The target was an archaeal dodecin domain-containing protein, and the sequence used may represent only one domain of it. Its binding site centred on a helix rich in acidic side chains, with some nonpolar surface among them and adjoining strand and loop residues. The binder was a 125-residue nanobody.

Target sequence: MAQQTETRTNDQQHTHRTAKVIEIVGSSTHGFEDAIDNALADARSTTRGITGAQVKNMSIECDNGEVTEYKADLKVAFGIERTQEP

Starting nanobody: QVQLQESGGGLVQAGGSLRLSCAASGRDFIAPLTGWFRQAPGKEREFVAAIRRFSKRTKYVDSVKGRFTISRDNSKNTVYLEMNSLKPEDTAVYYCGAGDPKDDLSSNADEYDYWGQGTQVTVSS

Every effect reported here rests on an assessment of a predicted interface, so structures and outcomes alike were computed rather than measured. Numbering is sequential along each chain, and all mutations were in the nanobody.

At the start, the nanobody's CDR2 loop faced the target's D34 and D37, CDR1 reached along the helix to R44, and CDR3 lay near S28, H30 and D42. Each round was made from, and compared with, the best sequence so far, called the working design.

In round 1, when P32F, R52S and D104S were put into the binder, predicted affinity fell. R52 in CDR2 had formed a salt bridge with target D34 and a hydrogen bond to N38, and serine has neither its charge nor its reach. The variant could not be placed reliably, so that loss could not be separated from the changes in CDR1 and CDR3.

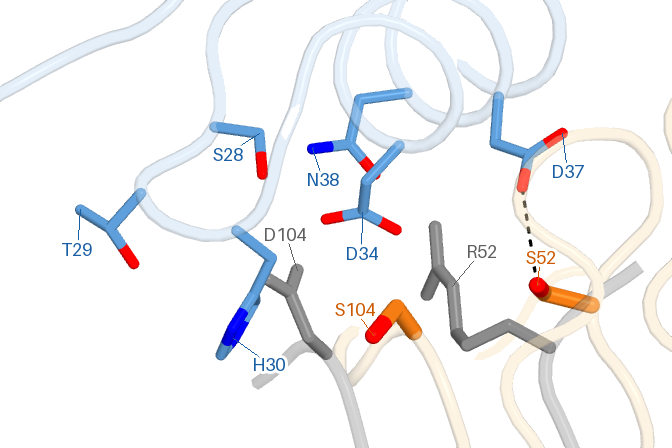
D104S and R52S near target H30, D34 and N38, with old side chains gray, new ones orange and target residues blue. These views use one predicted model apiece and draw its polar contacts as dashes; the discussion ignores those that don't recur across predictions.

Round 2, with R53P, S55L and D100F, left the modelled hold on the target looser. In CDR2, R53 had paired with target D37 and S55 had hydrogen-bonded to target D34, which neither new side chain could do. Removing the charge of D100 from beside target D42 apparently did not compensate, although the variant's position was uncertain.

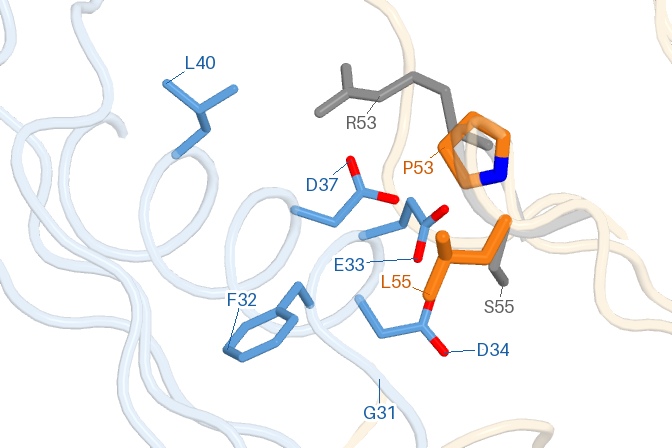
S55L and R53P, laid onto the earlier pose, near target E33, D34 and D37.

The round 3 variant, D28G, R52W and S55P, was predicted to bind less strongly than the working design. No dependable arrangement emerged. Both CDR2 mutations removed polar partners of target D34, and glycine may have loosened CDR1 where the backbone of D28 had bonded to target R44.

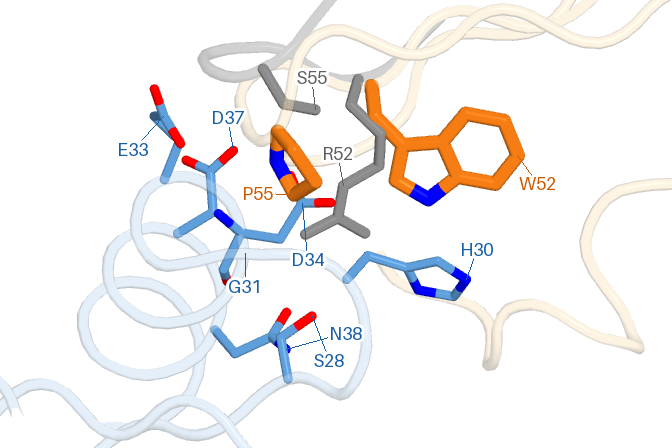
R52W and S55P, laid onto the earlier pose, beside target D34, D37 and N38.

Introducing R52L, F54L and D104N in round 4 gave looser computed binding. Leucine could not reproduce the salt bridge from R52 to target D34, and it offered less surface than F54 had laid against target D37 and L40. These reasons remained inferences, since the complex was poorly defined.

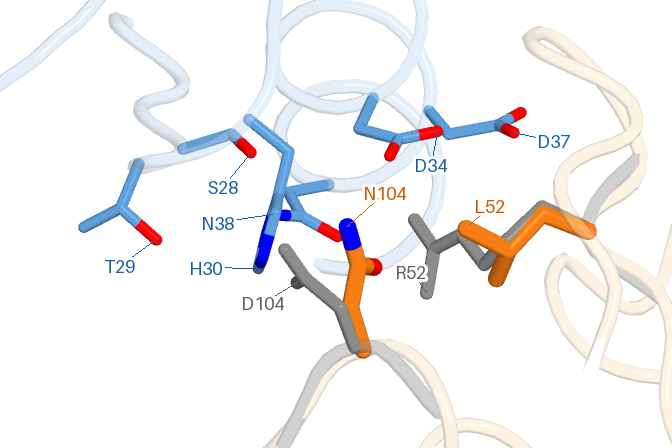
D104N and R52L, laid onto the earlier pose, near target S28, H30 and D34.

Predicted affinity decreased following P32L, F54Y and D104N in round 5. P32 had rested on target D37 and A41, where leucine may have been too long. Asparagine removed the charge of D104 near target D34 and could in principle still bond to S28 and H30, but without a trustworthy placement no such benefit could be seen.

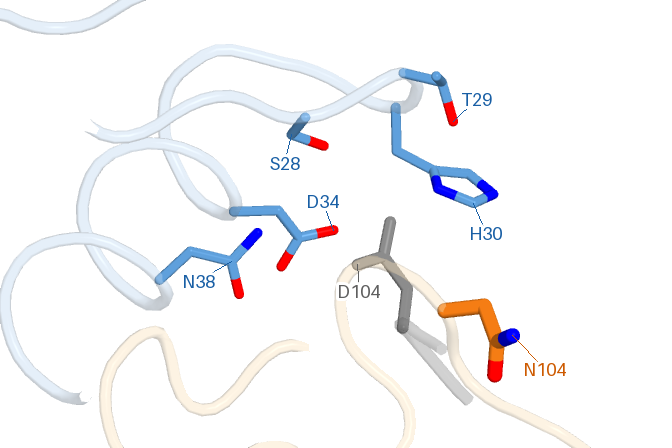
D104N beside target S28, H30 and D34.

After I30N, R52G and F54I in round 6, modelled binding was reduced. Glycine removed the R52 side chain that had engaged target D34 and N38, while asparagine replaced a nonpolar contact with target R44. The variant had no clear orientation, and the contribution of F54I could not be read.

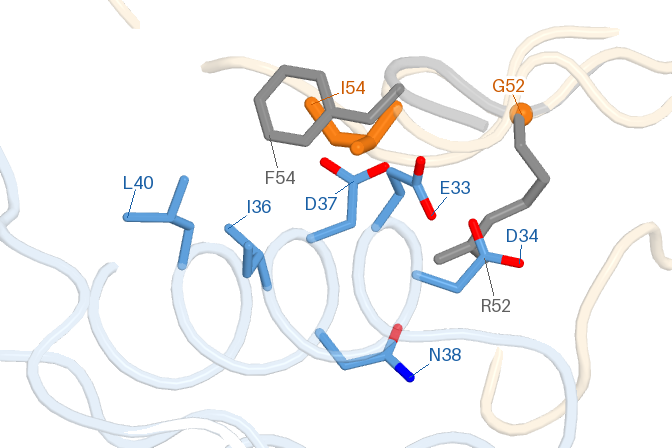
F54I and R52G, laid onto the earlier pose, near target D34, D37 and L40.

When round 7 put F54P, D100T and D104V into the binder, expected affinity fell. The backbone of F54 had hydrogen-bonded to target D37, and proline has no amide hydrogen to donate. Valine also gave up the polar group that D104 had offered target S28 and H30. These costs may have outweighed reduced charge repulsion, though the new contacts were unresolved.

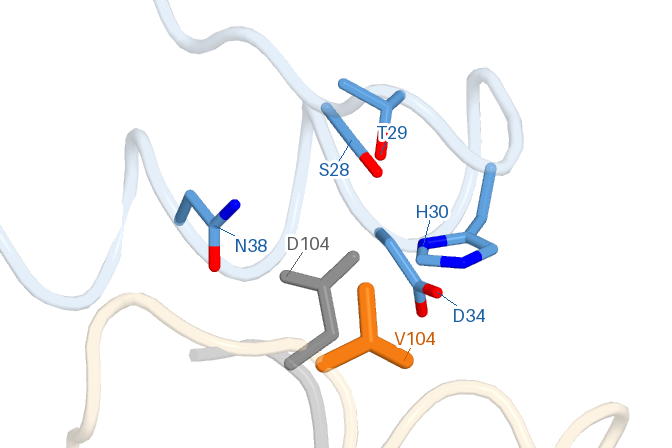
D104V, laid onto the earlier pose, beside target S28, H30 and D34.

In round 8, D28Y, I30V and F54R loosened the predicted grip. Arginine might seem suited to an acidic helix, but F54 had lain partly on nonpolar target L40. The other mutations altered the CDR1 residues meeting target R44. No reliable structure distinguished these explanations, and the starting sequence remained the working design.

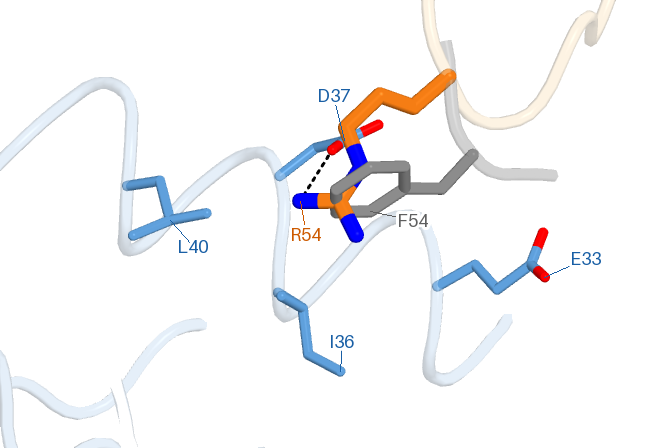
F54R near target E33, I36, D37 and L40.

The round 9 variant, I30F, A31N and F54I, was predicted to bind more strongly and became the working design. F30 kept the contact with target R44 and also reached I50, while N31 only grazed R44. I54 retained the backbone hydrogen bond to target D37 and lay against E33 and D37. The added aromatic packing plausibly helped, but no mutation was tested alone, and F54I had also been part of the weaker round 6 variant.

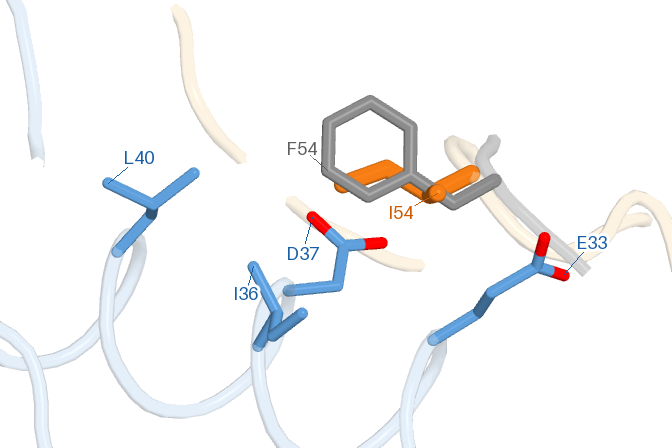
F54I beside target E33, I36, D37 and L40.

Introducing F29K, F30R and I54V in round 10 produced far looser modelled binding. The CDR1 mutations put positive charges where the loop had met target R44 and removed the ring that had touched I50. Repulsion and lost packing were reasonable suspects, as was the shorter side chain at binder position 54, but the variant could not be positioned with confidence.

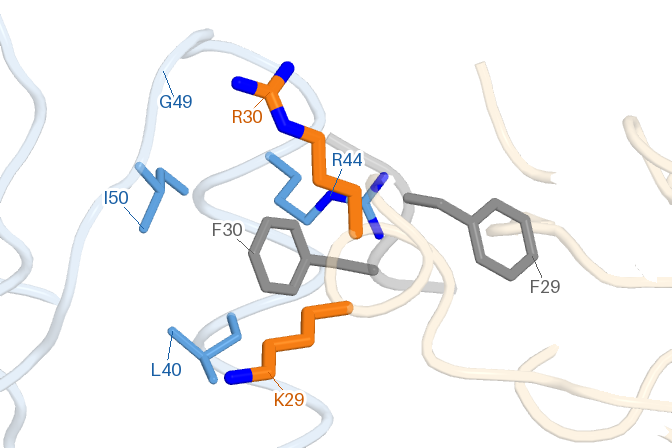
F30R and F29K near target L40, R44 and I50.

Computed affinity decreased sharply following D28Y, P32W and I54R in round 11. In the working design, D28 lay against target R48 and hydrogen-bonded to the backbone of G49, while P32 and I54 sat on the helix. Each replacement was considerably larger, so crowding was possible, although no credible complex was available to show it.

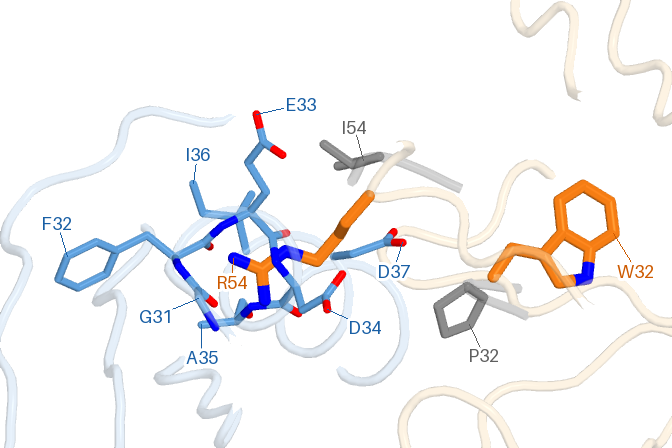
I54R and P32W, laid onto the earlier pose, near target E33, I36 and D37.

After P32V, R53A and L105V in round 12, predicted binding improved, and all three were carried forward. V32 preserved the packing on target D37 and A41, and V105 in CDR3 made no lasting contact. A53 surrendered the salt bridge to target D37, but nearby S55 gained a backbone hydrogen bond to that residue and packed against target E33 and D34. Binder D100 also ceased to sit near target D42, while R57 lost its hydrogen bond to target H30. A better-seated CDR2 may have been worth more than the lost bonds.

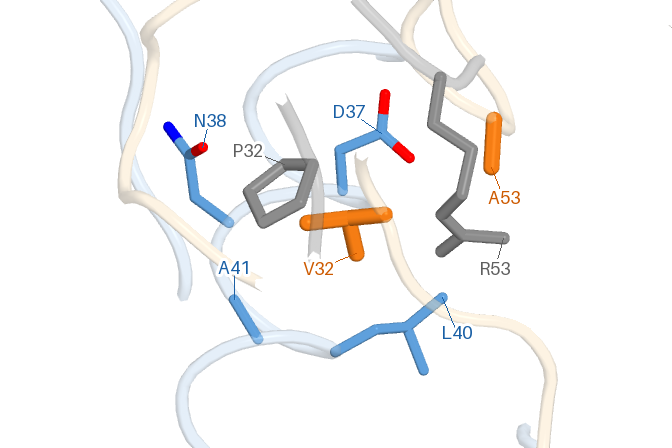
P32V and R53A beside target D37, L40 and A41.

When R27H, R57N and D103K entered the binder in round 13, predicted affinity fell steeply. R27 had merely brushed target G49, but R57 had formed a salt bridge with target D34, and D103 in CDR3 had hydrogen-bonded to target S28, N38 and the backbone of T29. The latter mutations therefore seemed the likelier causes, though the variant's placement was unreliable.

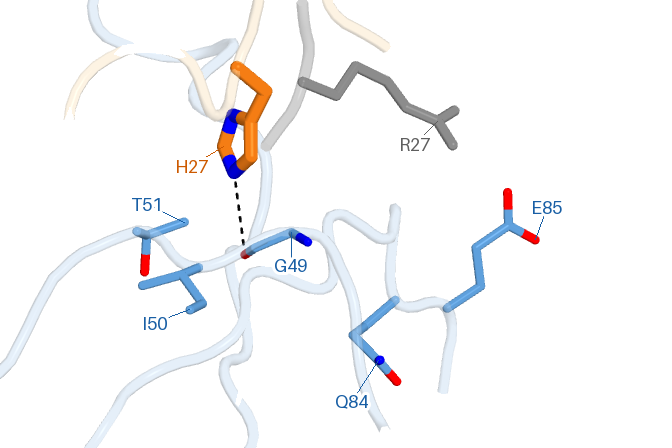
R27H near target G49, I50 and T51.

Round 14, with F29T, R52K and D103Y, left the computed hold much looser. T29 lost the packing of F29 on target L40 and I50 and its backbone bond to R44. K52 still paired with target D34 and bonded to N38, but lacked the salt bridge to D37 that R52 had by then acquired, perhaps because arginine's broader head spans neighbouring acids better. Y103 scarcely touched target N38, forfeiting the aspartate's hydrogen bonds.

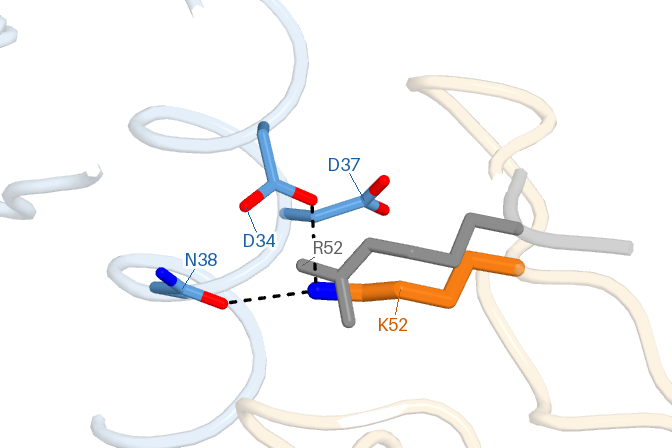
R52K beside target D34, D37 and N38.

The round 15 variant, R27L, I54L and R57K, was expected to bind far less strongly. The CDR2 mutations looked conservative, yet leucine altered the branching presented to target E33 and D37, and lysine changed the charged group facing D34. Shape may have mattered alongside chemical class, but with no dependable structure the contacts did not explain so large a drop.

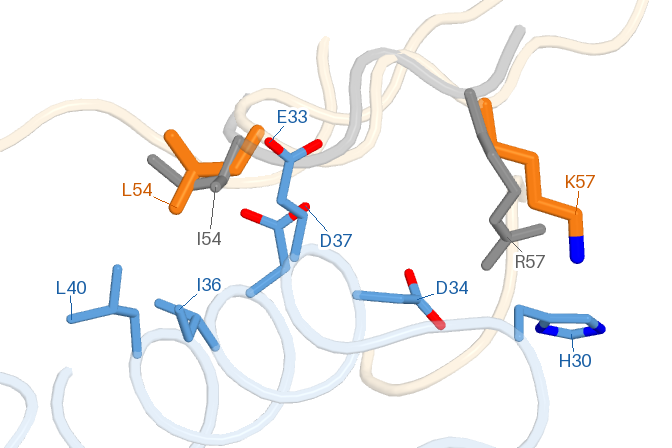
I54L and R57K near target H30, E33, D34 and D37.

Introducing F29S, N108R and A109P in round 16 gave tighter predicted binding, and the variant became the working design. S29 gave up the packing on target L40 and I50, and V32 left target D37, while D28 regained a backbone hydrogen bond to target R44. Neither R108 nor P109 made steady contact, so the contacts explained little of the gain. Proline may have stiffened CDR3, or arginine complemented the target's negative charge from a distance. The ring of F29 was evidently dispensable here, pointing suspicion in round 14 toward R52K and D103Y.

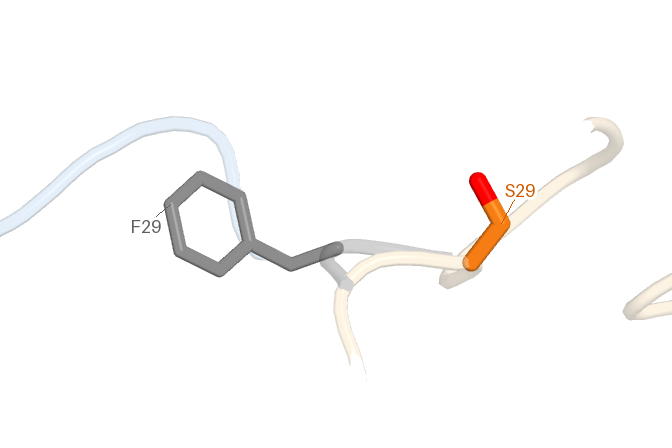
F29S, with the old binder laid onto the new pose and no target residue close enough to draw.

Modelled affinity decreased following N31V, I54F and E111D in round 17. I54 had fitted against target E33, I36, D37 and L40, whereas phenylalanine kept the backbone bond to D37 but packed only on E33 and I36. Binder V32 shifted from target L40 to D37, and R52 and D100 lost packing, although D103 gained a bond to the backbone of target T29. Since V31 and D111 made little or no contact, a poorer fit of the ring was the simplest inference.

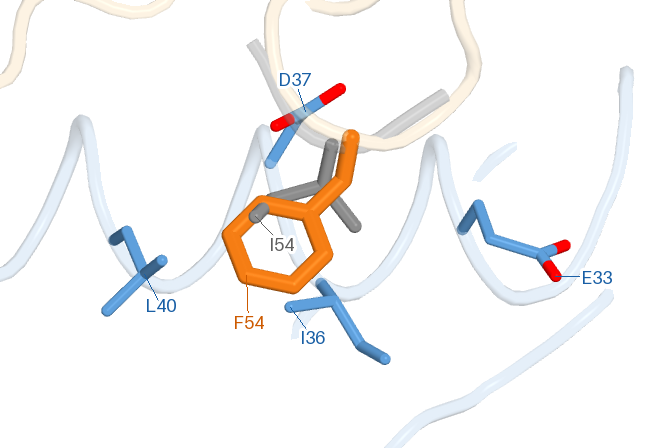
I54F beside target E33, I36, D37 and L40.

After I54F, R57G and D103K in round 18, predicted binding was greatly reduced. Besides restoring the ring, the mutations removed the side chains that had formed a salt bridge with target D34 and a hydrogen bond to N38. The variant could not be reliably oriented. As in round 13, reversing the charge of D103 near target D34 did not rescue a binder lacking R57.

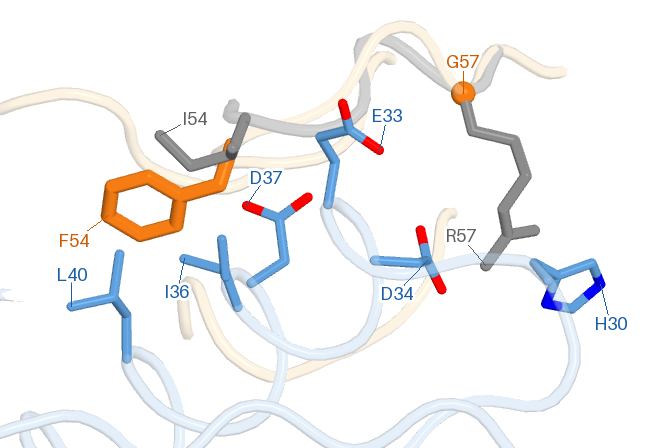
I54F and R57G, laid onto the earlier pose, near target H30, D34, D37 and L40.

The best design overall came from round 16 and was predicted to bind far better than the start, with a confidently modelled interface. It carried F29S, I30F, A31N, P32V, R53A, F54I, L105V, N108R and A109P.

Final nanobody: QVQLQESGGGLVQAGGSLRLSCAASGRDSFNVLTGWFRQAPGKEREFVAAIRAISKRTKYVDSVKGRFTISRDNSKNTVYLEMNSLKPEDTAVYYCGAGDPKDDVSSRPDEYDYWGQGTQVTVSS

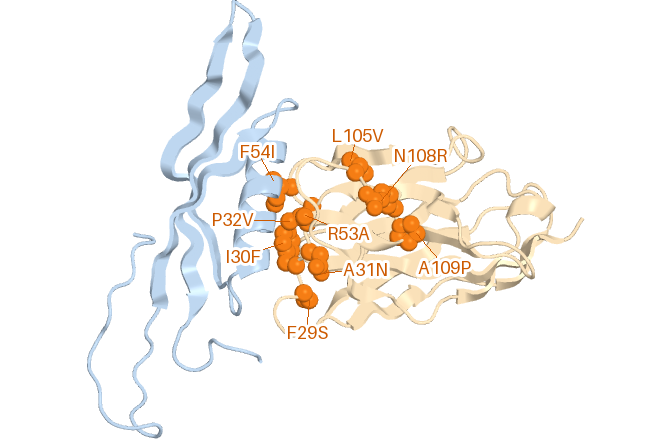
The final complex, with the target pale blue, the binder pale orange and side chains that differ from the start as orange spheres.

For this target, the predictions favored positive charges placed precisely along the acidic helix. Binder R52 bridged target D34 and D37, R57 engaged target D34, and K102 paired with target D42. Short polar side chains filled in around them, with S55 bonding to target D34 and D37, and D103 to target N38 despite a nearby like charge. The basic end of the site suited acids: D100 paired with target R44, and D28 met the target loop from R48 to I50, while the backbones of binder D28 and F30 also held R44. For packing, the predictions preferred compact, branched residues, namely isoleucine at 54 against target E33, I36, D37 and L40, and valine at 32 against target L40 and A41.

Because mutations always came in groups, the cautions were inferences. The predictions argued against replacing binder R52 or R57, even with lysine, giving up S55 or D103, adding bulk at 32 or 54, and placing positive charge at 29 and 30 near target R44. They did tolerate losing R53 and F29, which suggested that the fit of a whole loop could count for more than keeping every contact.